The target is peptidase M23 from Flavobacterium.

Target sequence: MRILQNLGLAVCLFITSQSFYGQETTTNSSNQEILLNKEKENAKRALDNQKELKKRQDLLKQDQDKALKRQKKIESAQNKIERTKKDIKKTEDKNLKIQDELKLNKLPENKVHQRKIKSKQYELEVLKLQSKLTQQQQALSKLLDSK

Starting binder: SERERRINREIQRRMGEVARLIAQAEAATTPEERQRFVEEAFRRISELGDYIDETGVITEEHSREYGRHAEAIDRLLQ

Here is the predicted structure of the unmutated complex.
């Protein structure tokens, strides 16, 4: 709600019912002019203060929005890192299962070759994911260092 | 069988593609060019592994060749 506050306006509108021959009227008119000018000055200061408060509120809002966006970027970067770590663990576990199967030495020869190939695929995938993780950690570090 | 012979020819063709990409990565003069060839070789060898899984056809010779290419790609990724 934008209500201009009439701060400190003592509205002294009075009509003098007595007249001193010329002198009092002039003095009263000068006093009314001084009071009206003070009221105008106070109203201007109140308006300027309201403008300054609004400006500060807008700047604070901008800062809050920037901070929220930065926090969301940081959270997104952390989530990507955690997903990549989980993918590495999952791929390593699949390879361990294959290695355990090969150690039992119970597979037909053609299956042994297929499993060895699959193990090499998993090994290469882990290297790719580790490189991706390093890049993601560097990106997070840059986000944390900025601003 | 004729099916197995066709599959083995395709495996050999794809092995040749991987070998050429590895050689191109080894001959590359910039890190960006090297990385591009290594990543392509990685993709092609992964696709070849999937093809072998799907068909179920693999010889010991091709298994060893696959392993050598995987090791070369590993070294190039480091």
């Amino acid at each position: 709600m934008r209500i201009l506050q009439n701060l400190g306006l003592a509205v002294c509108l009075f009509i003098t019912s007595q007249s001193f021959y010329g002198q009092e009227t002039t003095t009263n008119s000068s006093n009314q002019e001084i009071l009206l000018n003070k009221e105008k000055e106070n109203a201007k200061r109140a308006l300027d203060n309201q403008k300054e408060l609004k400006k500060r509120q807008d700047l604070l809002k901008q800062d809050q929005d920037k901070a929220l966006k930065r926090q969301k970027k940081i959270e997104s970067a952390q989530n990507k890192i955690e997903r990549t770590k989980k993918d590495i663990k999952k791929t390593e576990d699949k390879n361990l299962k294959i290695q355990d199967e090969l150690k039992l030495n119970k597979l037909p020869e053609n299956k042994v070759h297929q499993r060895k190939i699959k193990s090499k695929q998993y090994e290469l995938e882990v290297l790719k994911l580790q490189s991706k993780l390093t890049q993601q950690q560097q990106a997070l570090s840059k986000l944390l260092d900025s601003k | 069988s004729e099916r197995e012979r066709r599959i083995n020819r395709e495996i050999q063709r794809r092995m040749g593609e991987v070998a050429r990409l590895i050689a191109q990565a080894e001959a590359a003069t910039t890190p960006e060019e090297r990385q591009r060839f290594v990543e392509e070789a990685f993709r092609r060898i992964s696709e070849l592994g999937d093809y072998i899984d799907e068909t179920g056809v693999i010889t010991e010779e091709h298994s060893r060749e696959y392993g050598r290419h995987a090791e070369a790609i590993d070294r190039l990724l480091q």

Every structure and effect here is computed, not measured, with effects judged by comparing predicted interfaces.

Problem: Does swapping the binder's Gly56 to Asp enhance predicted affinity over the starting design?

Solution: Yes, it is enhanced. This loop glycine only grazes the target's Gln114, whereas Asp56 makes a backbone hydrogen bond to its Asn110, and binder Ile45 gains contact with target Leu124. The bond may anchor the loop. This variant becomes the template, the design on which further swaps are made.

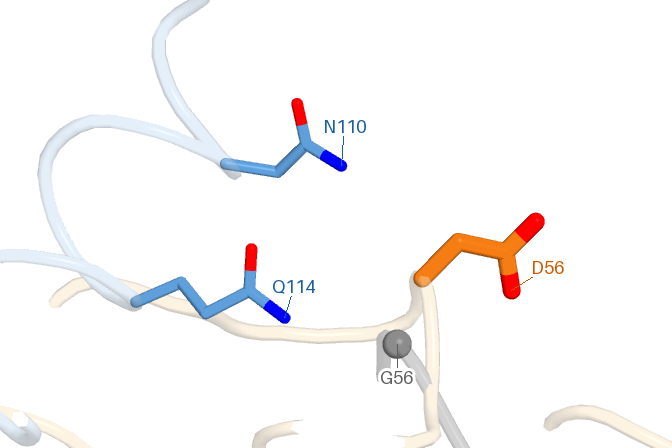
Gly56 to Asp near Asn110 and Gln114, with the old side chain gray, the new one orange and target residues blue. Each close-up shows one of several predicted models, with close polar atoms joined by dashes; the description keeps to bonds found in a majority of the models.

Problem: Would Asp53 to Gln with Tyr66 to Ile make the binder better?

Solution: Probably not; it looks far worse. In the template, Asp53 on helix 2 has a backbone hydrogen bond to the target's Gln114, and Tyr66 on helix 3 lies against its Ile117 and Lys120. The variant has no reliable placement, and either swap could be responsible.

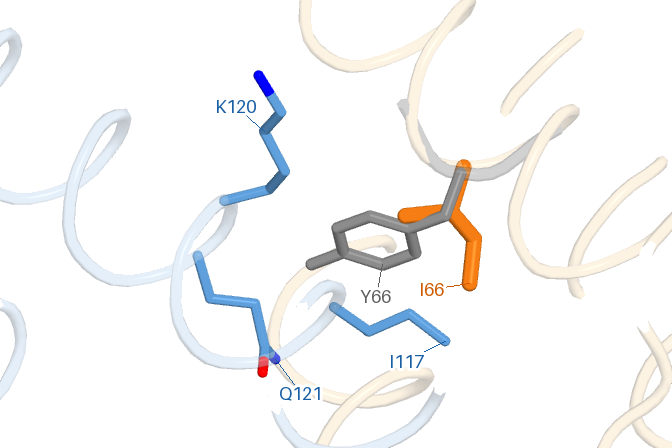
Tyr66 to Ile, with target Ile117, Lys120 and Gln121.

Problem: Is the interaction likely to be reinforced by Ile52 to Asp with Glu60 to Val?

Solution: No, it is likely undermined badly, and the docking becomes uncertain. Ile52 normally rests on the target's Ile117, a greasy partner ill suited to a charge. Valine removes Glu60's possible repulsion from target Glu109, but also replaces a residue that packs and hydrogen-bonds with target His113.

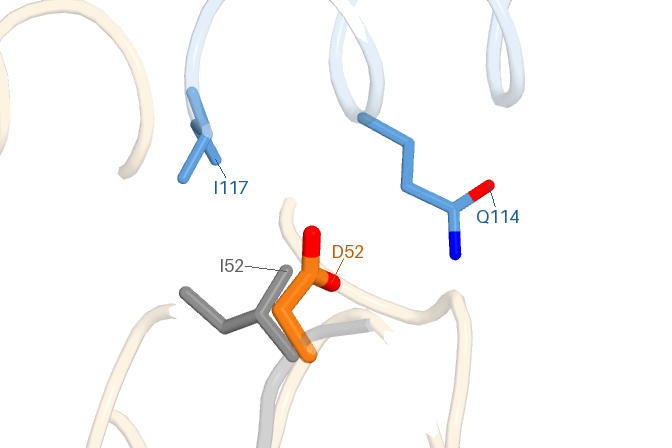
Ile52 to Asp, overlaid on the template's pose, with target Gln114 and Ile117.

Problem: Does Thr59 to Arg with Ala70 to Met weaken the modelled interaction?

Solution: Yes, severely, leaving no trustworthy pose. Loop residue Thr59 only skims the target's His113, while Ala70 on helix 3 sits against its Leu124. Methionine may crowd that spot, though the arginine cannot be cleared of blame.

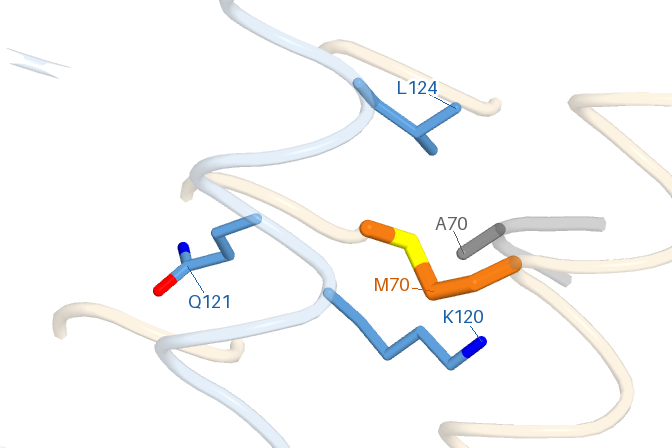
Ala70 to Met, with target Lys120, Gln121 and Leu124.

Problem: If the variant with Phe42 to Gln and Asp53 to Ser were built, would it beat the template?

Solution: Probably not; it would fall short. The binder docks differently. Position 42, on helix 2, leaves the target's Leu124 and Lys128 for Ile117, while Ser53 gives up the bond to target Gln114 and merely brushes the stretch from Lys120 to Leu127.

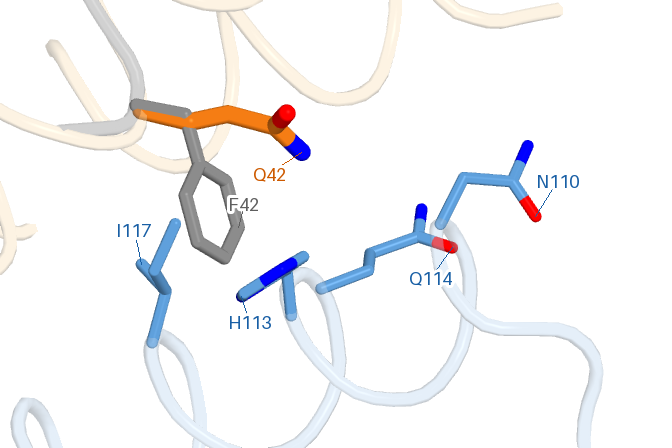
Phe42 to Gln, the old binder overlaid on the new pose, with target Asn110, His113, Gln114 and Ile117.

Problem: Does the variant with Asp53 to Phe and Tyr66 to Met show enhanced predicted affinity?

Solution: No, it is greatly diminished, with no dependable pose. Both variants that replace Tyr66 fare badly, suggesting its broad ring suits the target's Ile117 and Lys120, but both also alter position 53.

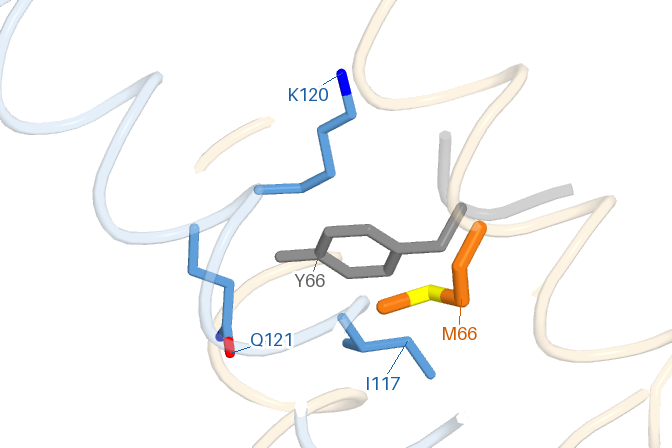
Tyr66 to Met, with target Ile117, Lys120 and Gln121.

Problem: Would Asp50 to Glu with Ile58 to Trp improve the binder?

Solution: Probably not; it looks much worse and cannot be placed with confidence. Asp50 on helix 2 forms a salt bridge with the target's Lys118 and a hydrogen bond with its Gln121. Loop residue Ile58 nestles against target His113, Gln114 and Ile117. Extra length or bulk could spoil either fit.

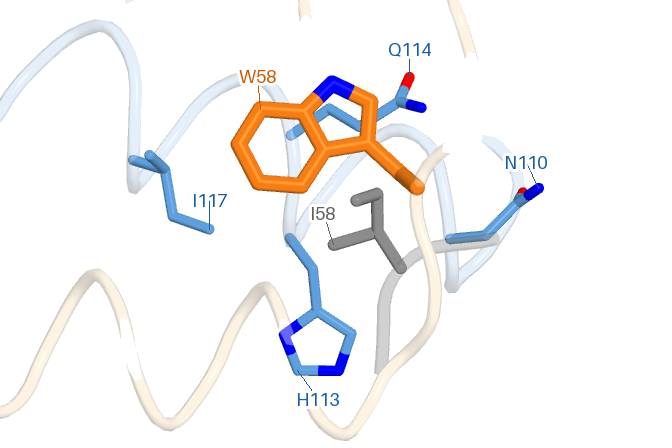
Ile58 to Trp, with target Asn110, His113, Gln114 and Ile117.

Problem: Is the interaction likely to be reinforced by Phe42 to Leu?

Solution: No, its strength is likely left as is. Yet the pose changes: Leu42 meets the target's Ile117, Lys120 and Gln121 instead of Leu124 and Lys128. The ring may help choose where the binder sits, and the template keeps it.

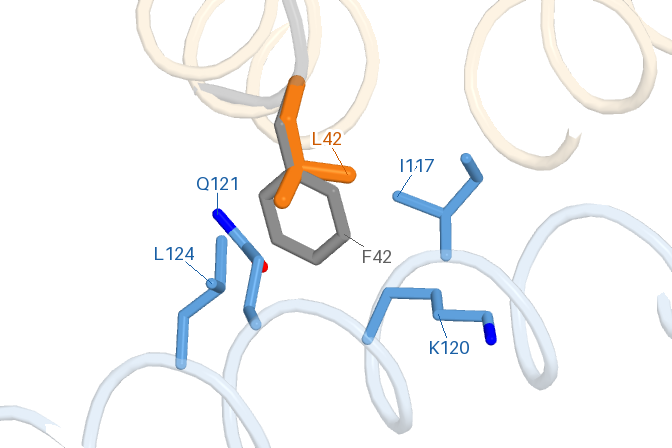
Phe42 to Leu, the old binder overlaid on the new pose, with target Ile117, Lys120, Gln121 and Leu124.

Problem: Does Asp53 to Leu with Asp74 to Val weaken the modelled interaction?

Solution: No, it tightens. Leu53 trades a backbone hydrogen bond for packing against the target's Gln114 and Ile117, and Val74 on helix 3 keeps the contact with its Leu127. Uncharged side chains plausibly suit these greasy neighbours, outweighing binder Ser46's lost backbone bond to target Gln121. Neither swap earns the credit alone, and both enter the template.

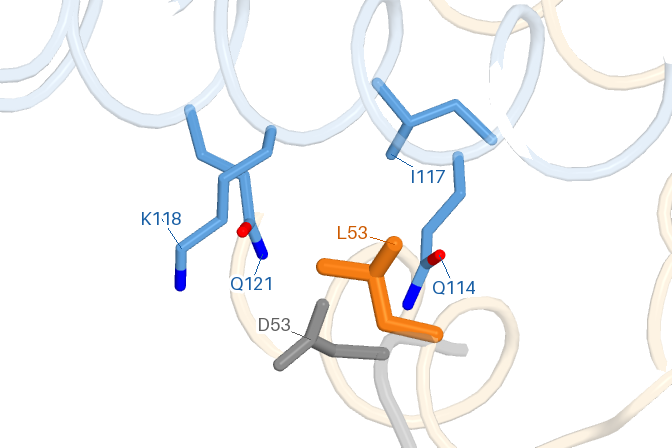
Asp53 to Leu, with target Gln114, Ile117, Lys118 and Gln121.

Problem: If the Ile58 to Ala variant were built, would it outbind the template?

Solution: Probably not; they would be even. Alanine still touches the target's His113 and Gln114, and binder Asp56 gains a salt bridge to target Lys111 and a hydrogen bond to Gln114, perhaps offsetting the lost bulk. Ile58 stays.

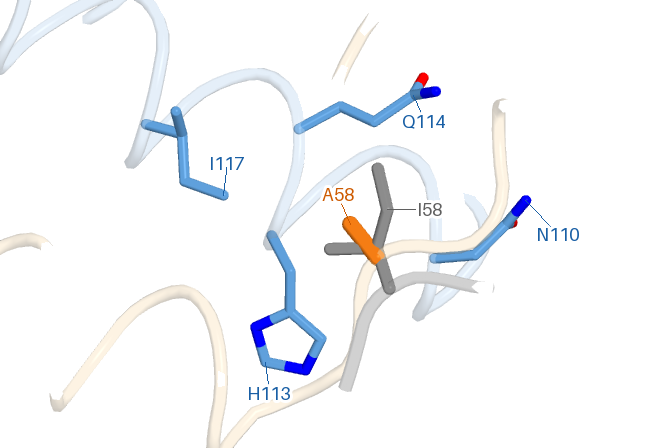
Ile58 to Ala, with target Asn110, His113, Gln114 and Ile117.

Problem: Does the Leu53 to Glu variant show enhanced predicted affinity?

Solution: No, it is sharply diminished. Glutamate gains a salt bridge to the target's Lys118 and a backbone hydrogen bond to its Gln114, but leaves Ile117, and binder Ala70 slips off target Lys120. In this setting, the polar gains apparently cannot repay the lost packing.

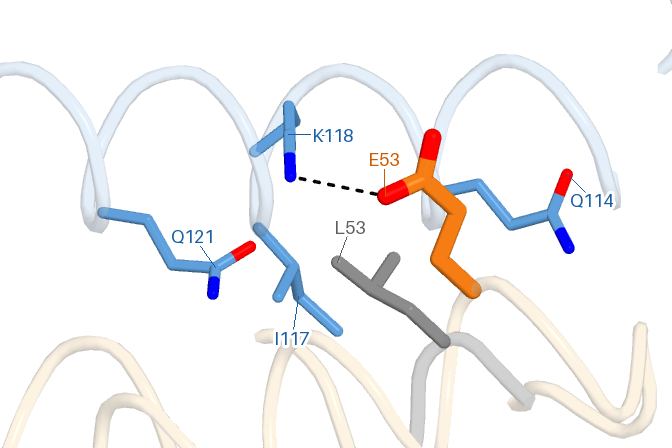
Leu53 to Glu, with target Gln114, Ile117, Lys118 and Gln121.

Problem: Would Glu60 to Tyr make the binder better?

Solution: Probably not; it looks far worse. Glu60 on helix 3 packs against the target's His113 and makes a backbone hydrogen bond to it. With tyrosine the binder relocates, and position 60 just grazes target Asn49. The His113 contact may matter more than any repulsion from target Glu109.

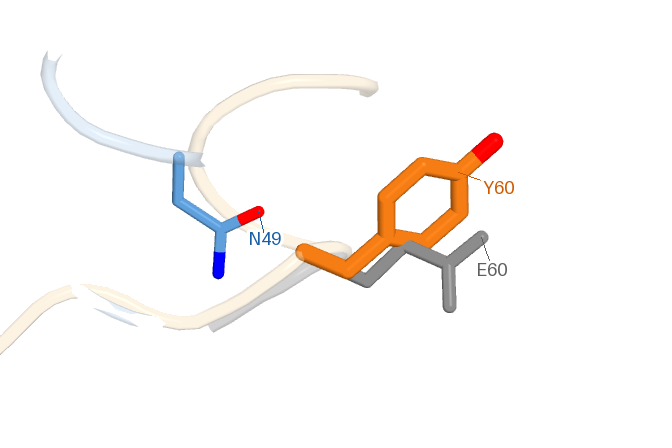
Glu60 to Tyr, the old binder overlaid on the new pose, with target Asn49.

Problem: Is the interaction likely to be reinforced by Gly67 to Asp?

Solution: No, it is likely unchanged. Gly67 on helix 3 hardly reaches the target's Lys120. Aspartate leans against that lysine but forms no salt bridge despite the opposite charge. The swap is dropped.

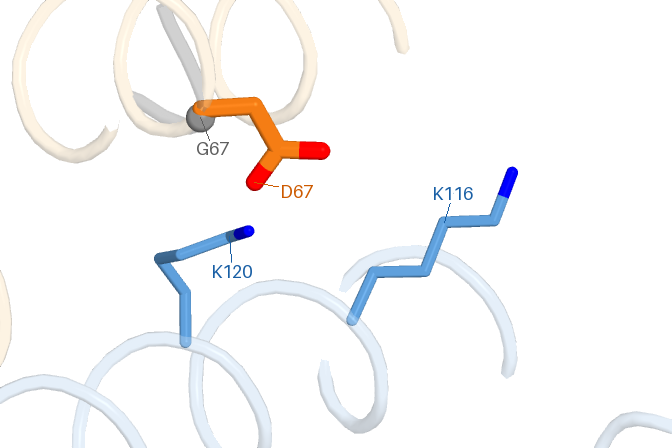
Gly67 to Asp, with target Lys116 and Lys120.

Problem: Does Asp50 to Thr weaken the modelled interaction?

Solution: Yes, greatly. The hydrogen bond to the target's Gln121 disappears and the pose shifts, leaving Thr50 faintly touching target Gln57. Aspartate's carboxylate seems to help hold the binder in register.

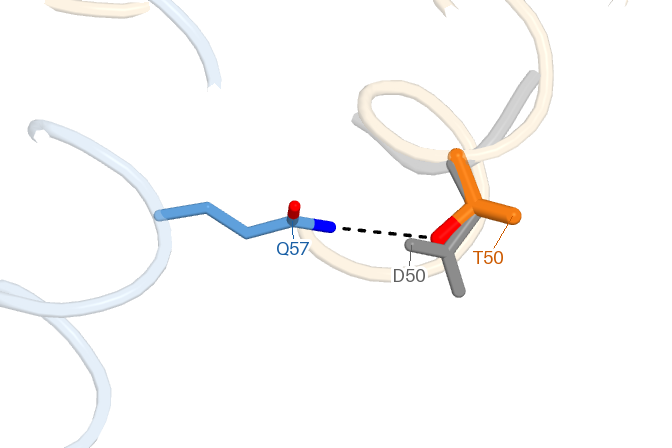
Asp50 to Thr, the old binder overlaid on the new pose, with target Gln57.

Problem: If the variant with Phe42 to Trp and Asp50 to Ser were built, would it beat the template?

Solution: Probably not; it would fall far short, and no convincing pose emerges. Losing the aspartate that bonds to the target's Gln121 might suffice, so we cannot tell whether tryptophan fits against its Leu124 and Lys128.

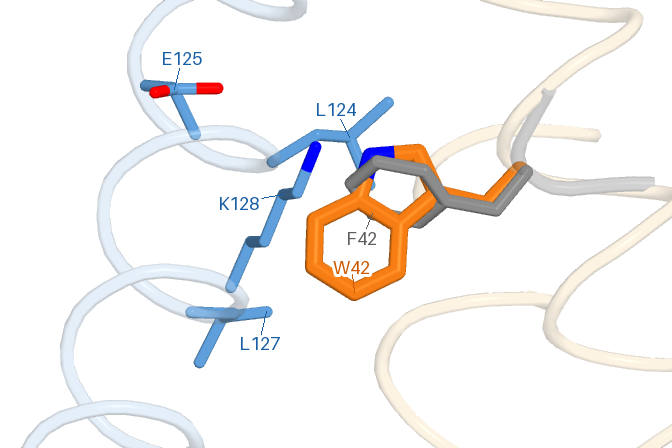
Phe42 to Trp, with target Leu124, Glu125, Leu127 and Lys128.

Problem: Does the Gly49 to Met variant show enhanced predicted affinity?

Solution: No, it is much diminished. Gly49 on helix 2 scarcely meets the target's Ile117 and Gln121. Methionine presses on both and on Lys118, and binder Ser46 and Tyr66 gain hydrogen bonds to Gln121. But binder Asp50 loses its own bond there and Leu53 leaves Ile117, so the bulk seems to displace more valuable contacts.

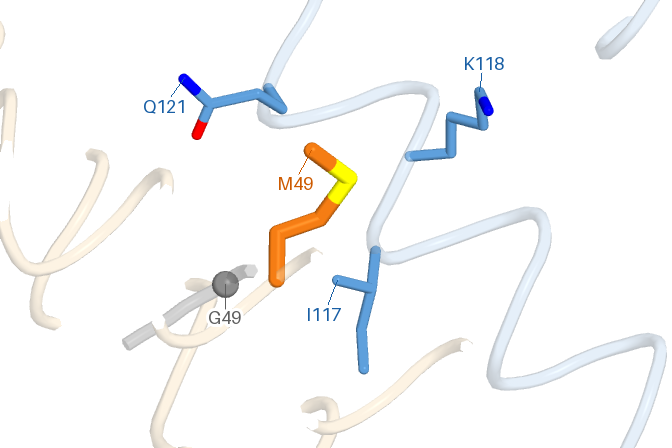
Gly49 to Met, with target Ile117, Lys118 and Gln121.

Problem: Would Leu53 to Glu together with Ile58 to Ala improve the binder?

Solution: Probably not; it looks unchanged, although Glu53 alone is very costly. Glu53 again bridges to the target's Lys118 and now packs on its Gln114, while Ala58 retains target His113 and Gln114. Binder Asp50 also bridges to Lys118, though Glu71 loses its bridge to target Lys120. The smaller loop residue perhaps lets these contacts settle. The template stands.

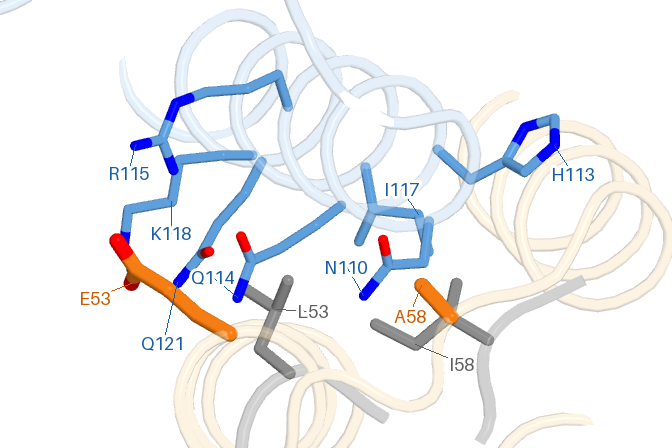
Leu53 to Glu and Ile58 to Ala, with target Asn110, His113, Gln114, Arg115, Ile117, Lys118 and Gln121.

Problem: Is the interaction likely to be reinforced by Gly67 to Gln?

Solution: No, it is likely left as is. Glutamine reaches the target's Lys116 and Lys120, and binder Glu71 also packs on Lys120. Touching such flexible side chains may be worth little, and Gly67 stays.

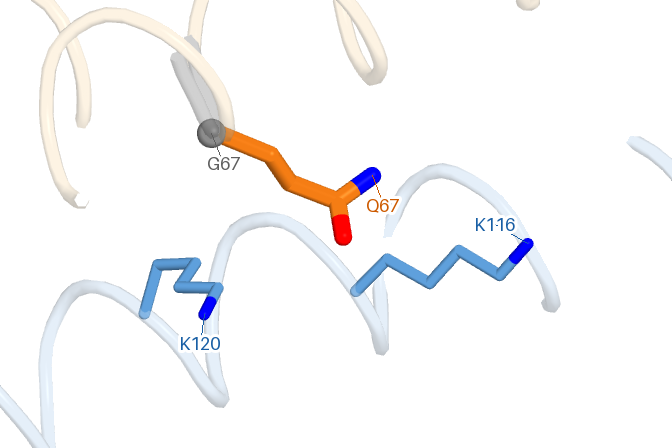
Gly67 to Gln, with target Lys116 and Lys120.

Problem: Does Val74 to Thr weaken the modelled interaction?

Solution: No, it tightens, and the swap is kept. Both residues rest on the target's Leu127, so the contacts do not explain the gain. Threonine has valine's shape, and its hydroxyl may suit a partly exposed edge.

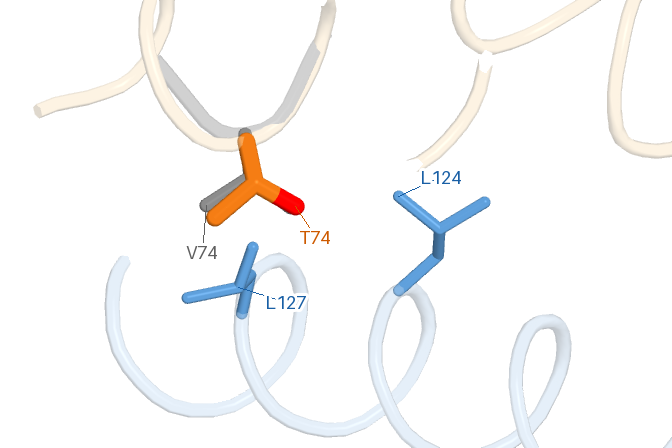
Val74 to Thr, with target Leu124 and Leu127.

This variant is the best overall, predicted to bind far better than the start and with a confidently modelled interface. It carries Asp53 to Leu, Gly56 to Asp and Asp74 to Thr.

Final binder: SERERRINREIQRRMGEVARLIAQAEAATTPEERQRFVEEAFRRISELGDYILETDVITEEHSREYGRHAEAITRLLQ

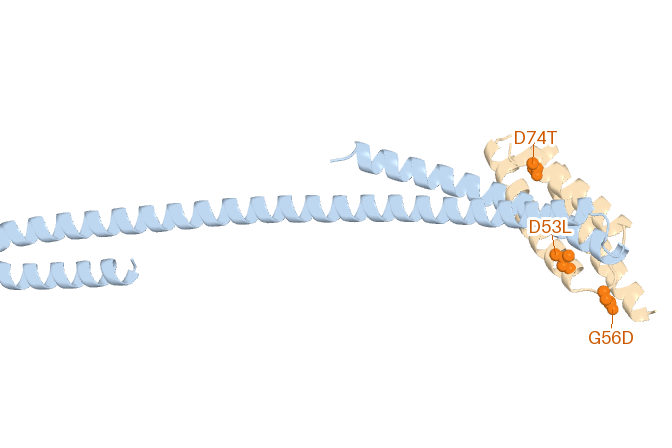
The final complex, with the target pale blue, the binder pale orange and the changed side chains as orange spheres.

The predictions favor a binder that covers the target's helical face from His113 to Lys128. Binder Ile52, Leu53 and Tyr66 surround target Ile117, while Phe42, Ile45 and Ala70 cover target Leu124, so largely nonpolar side chains fit here. At target Leu127, beside binder Leu77, position 74 does better with threonine than valine.

The favored polar residues on the binder are Asp50, bonded to target Gln121, Glu60 against target His113, and Asp56 in the loop, although its bond to target Asn110 does not persist in the final model. Binder Glu71 adds a salt bridge to target Lys120. Position 58 tolerates alanine, and position 67 accepts aspartate or glutamine without gain.

The predictions argue against bulk at binder position 49, replacing Asp50 or Glu60, and glutamate at 53 while Ile58 remains. Changes at 52, 66 and 70 fare badly only in pairs, so the warning there is less certain.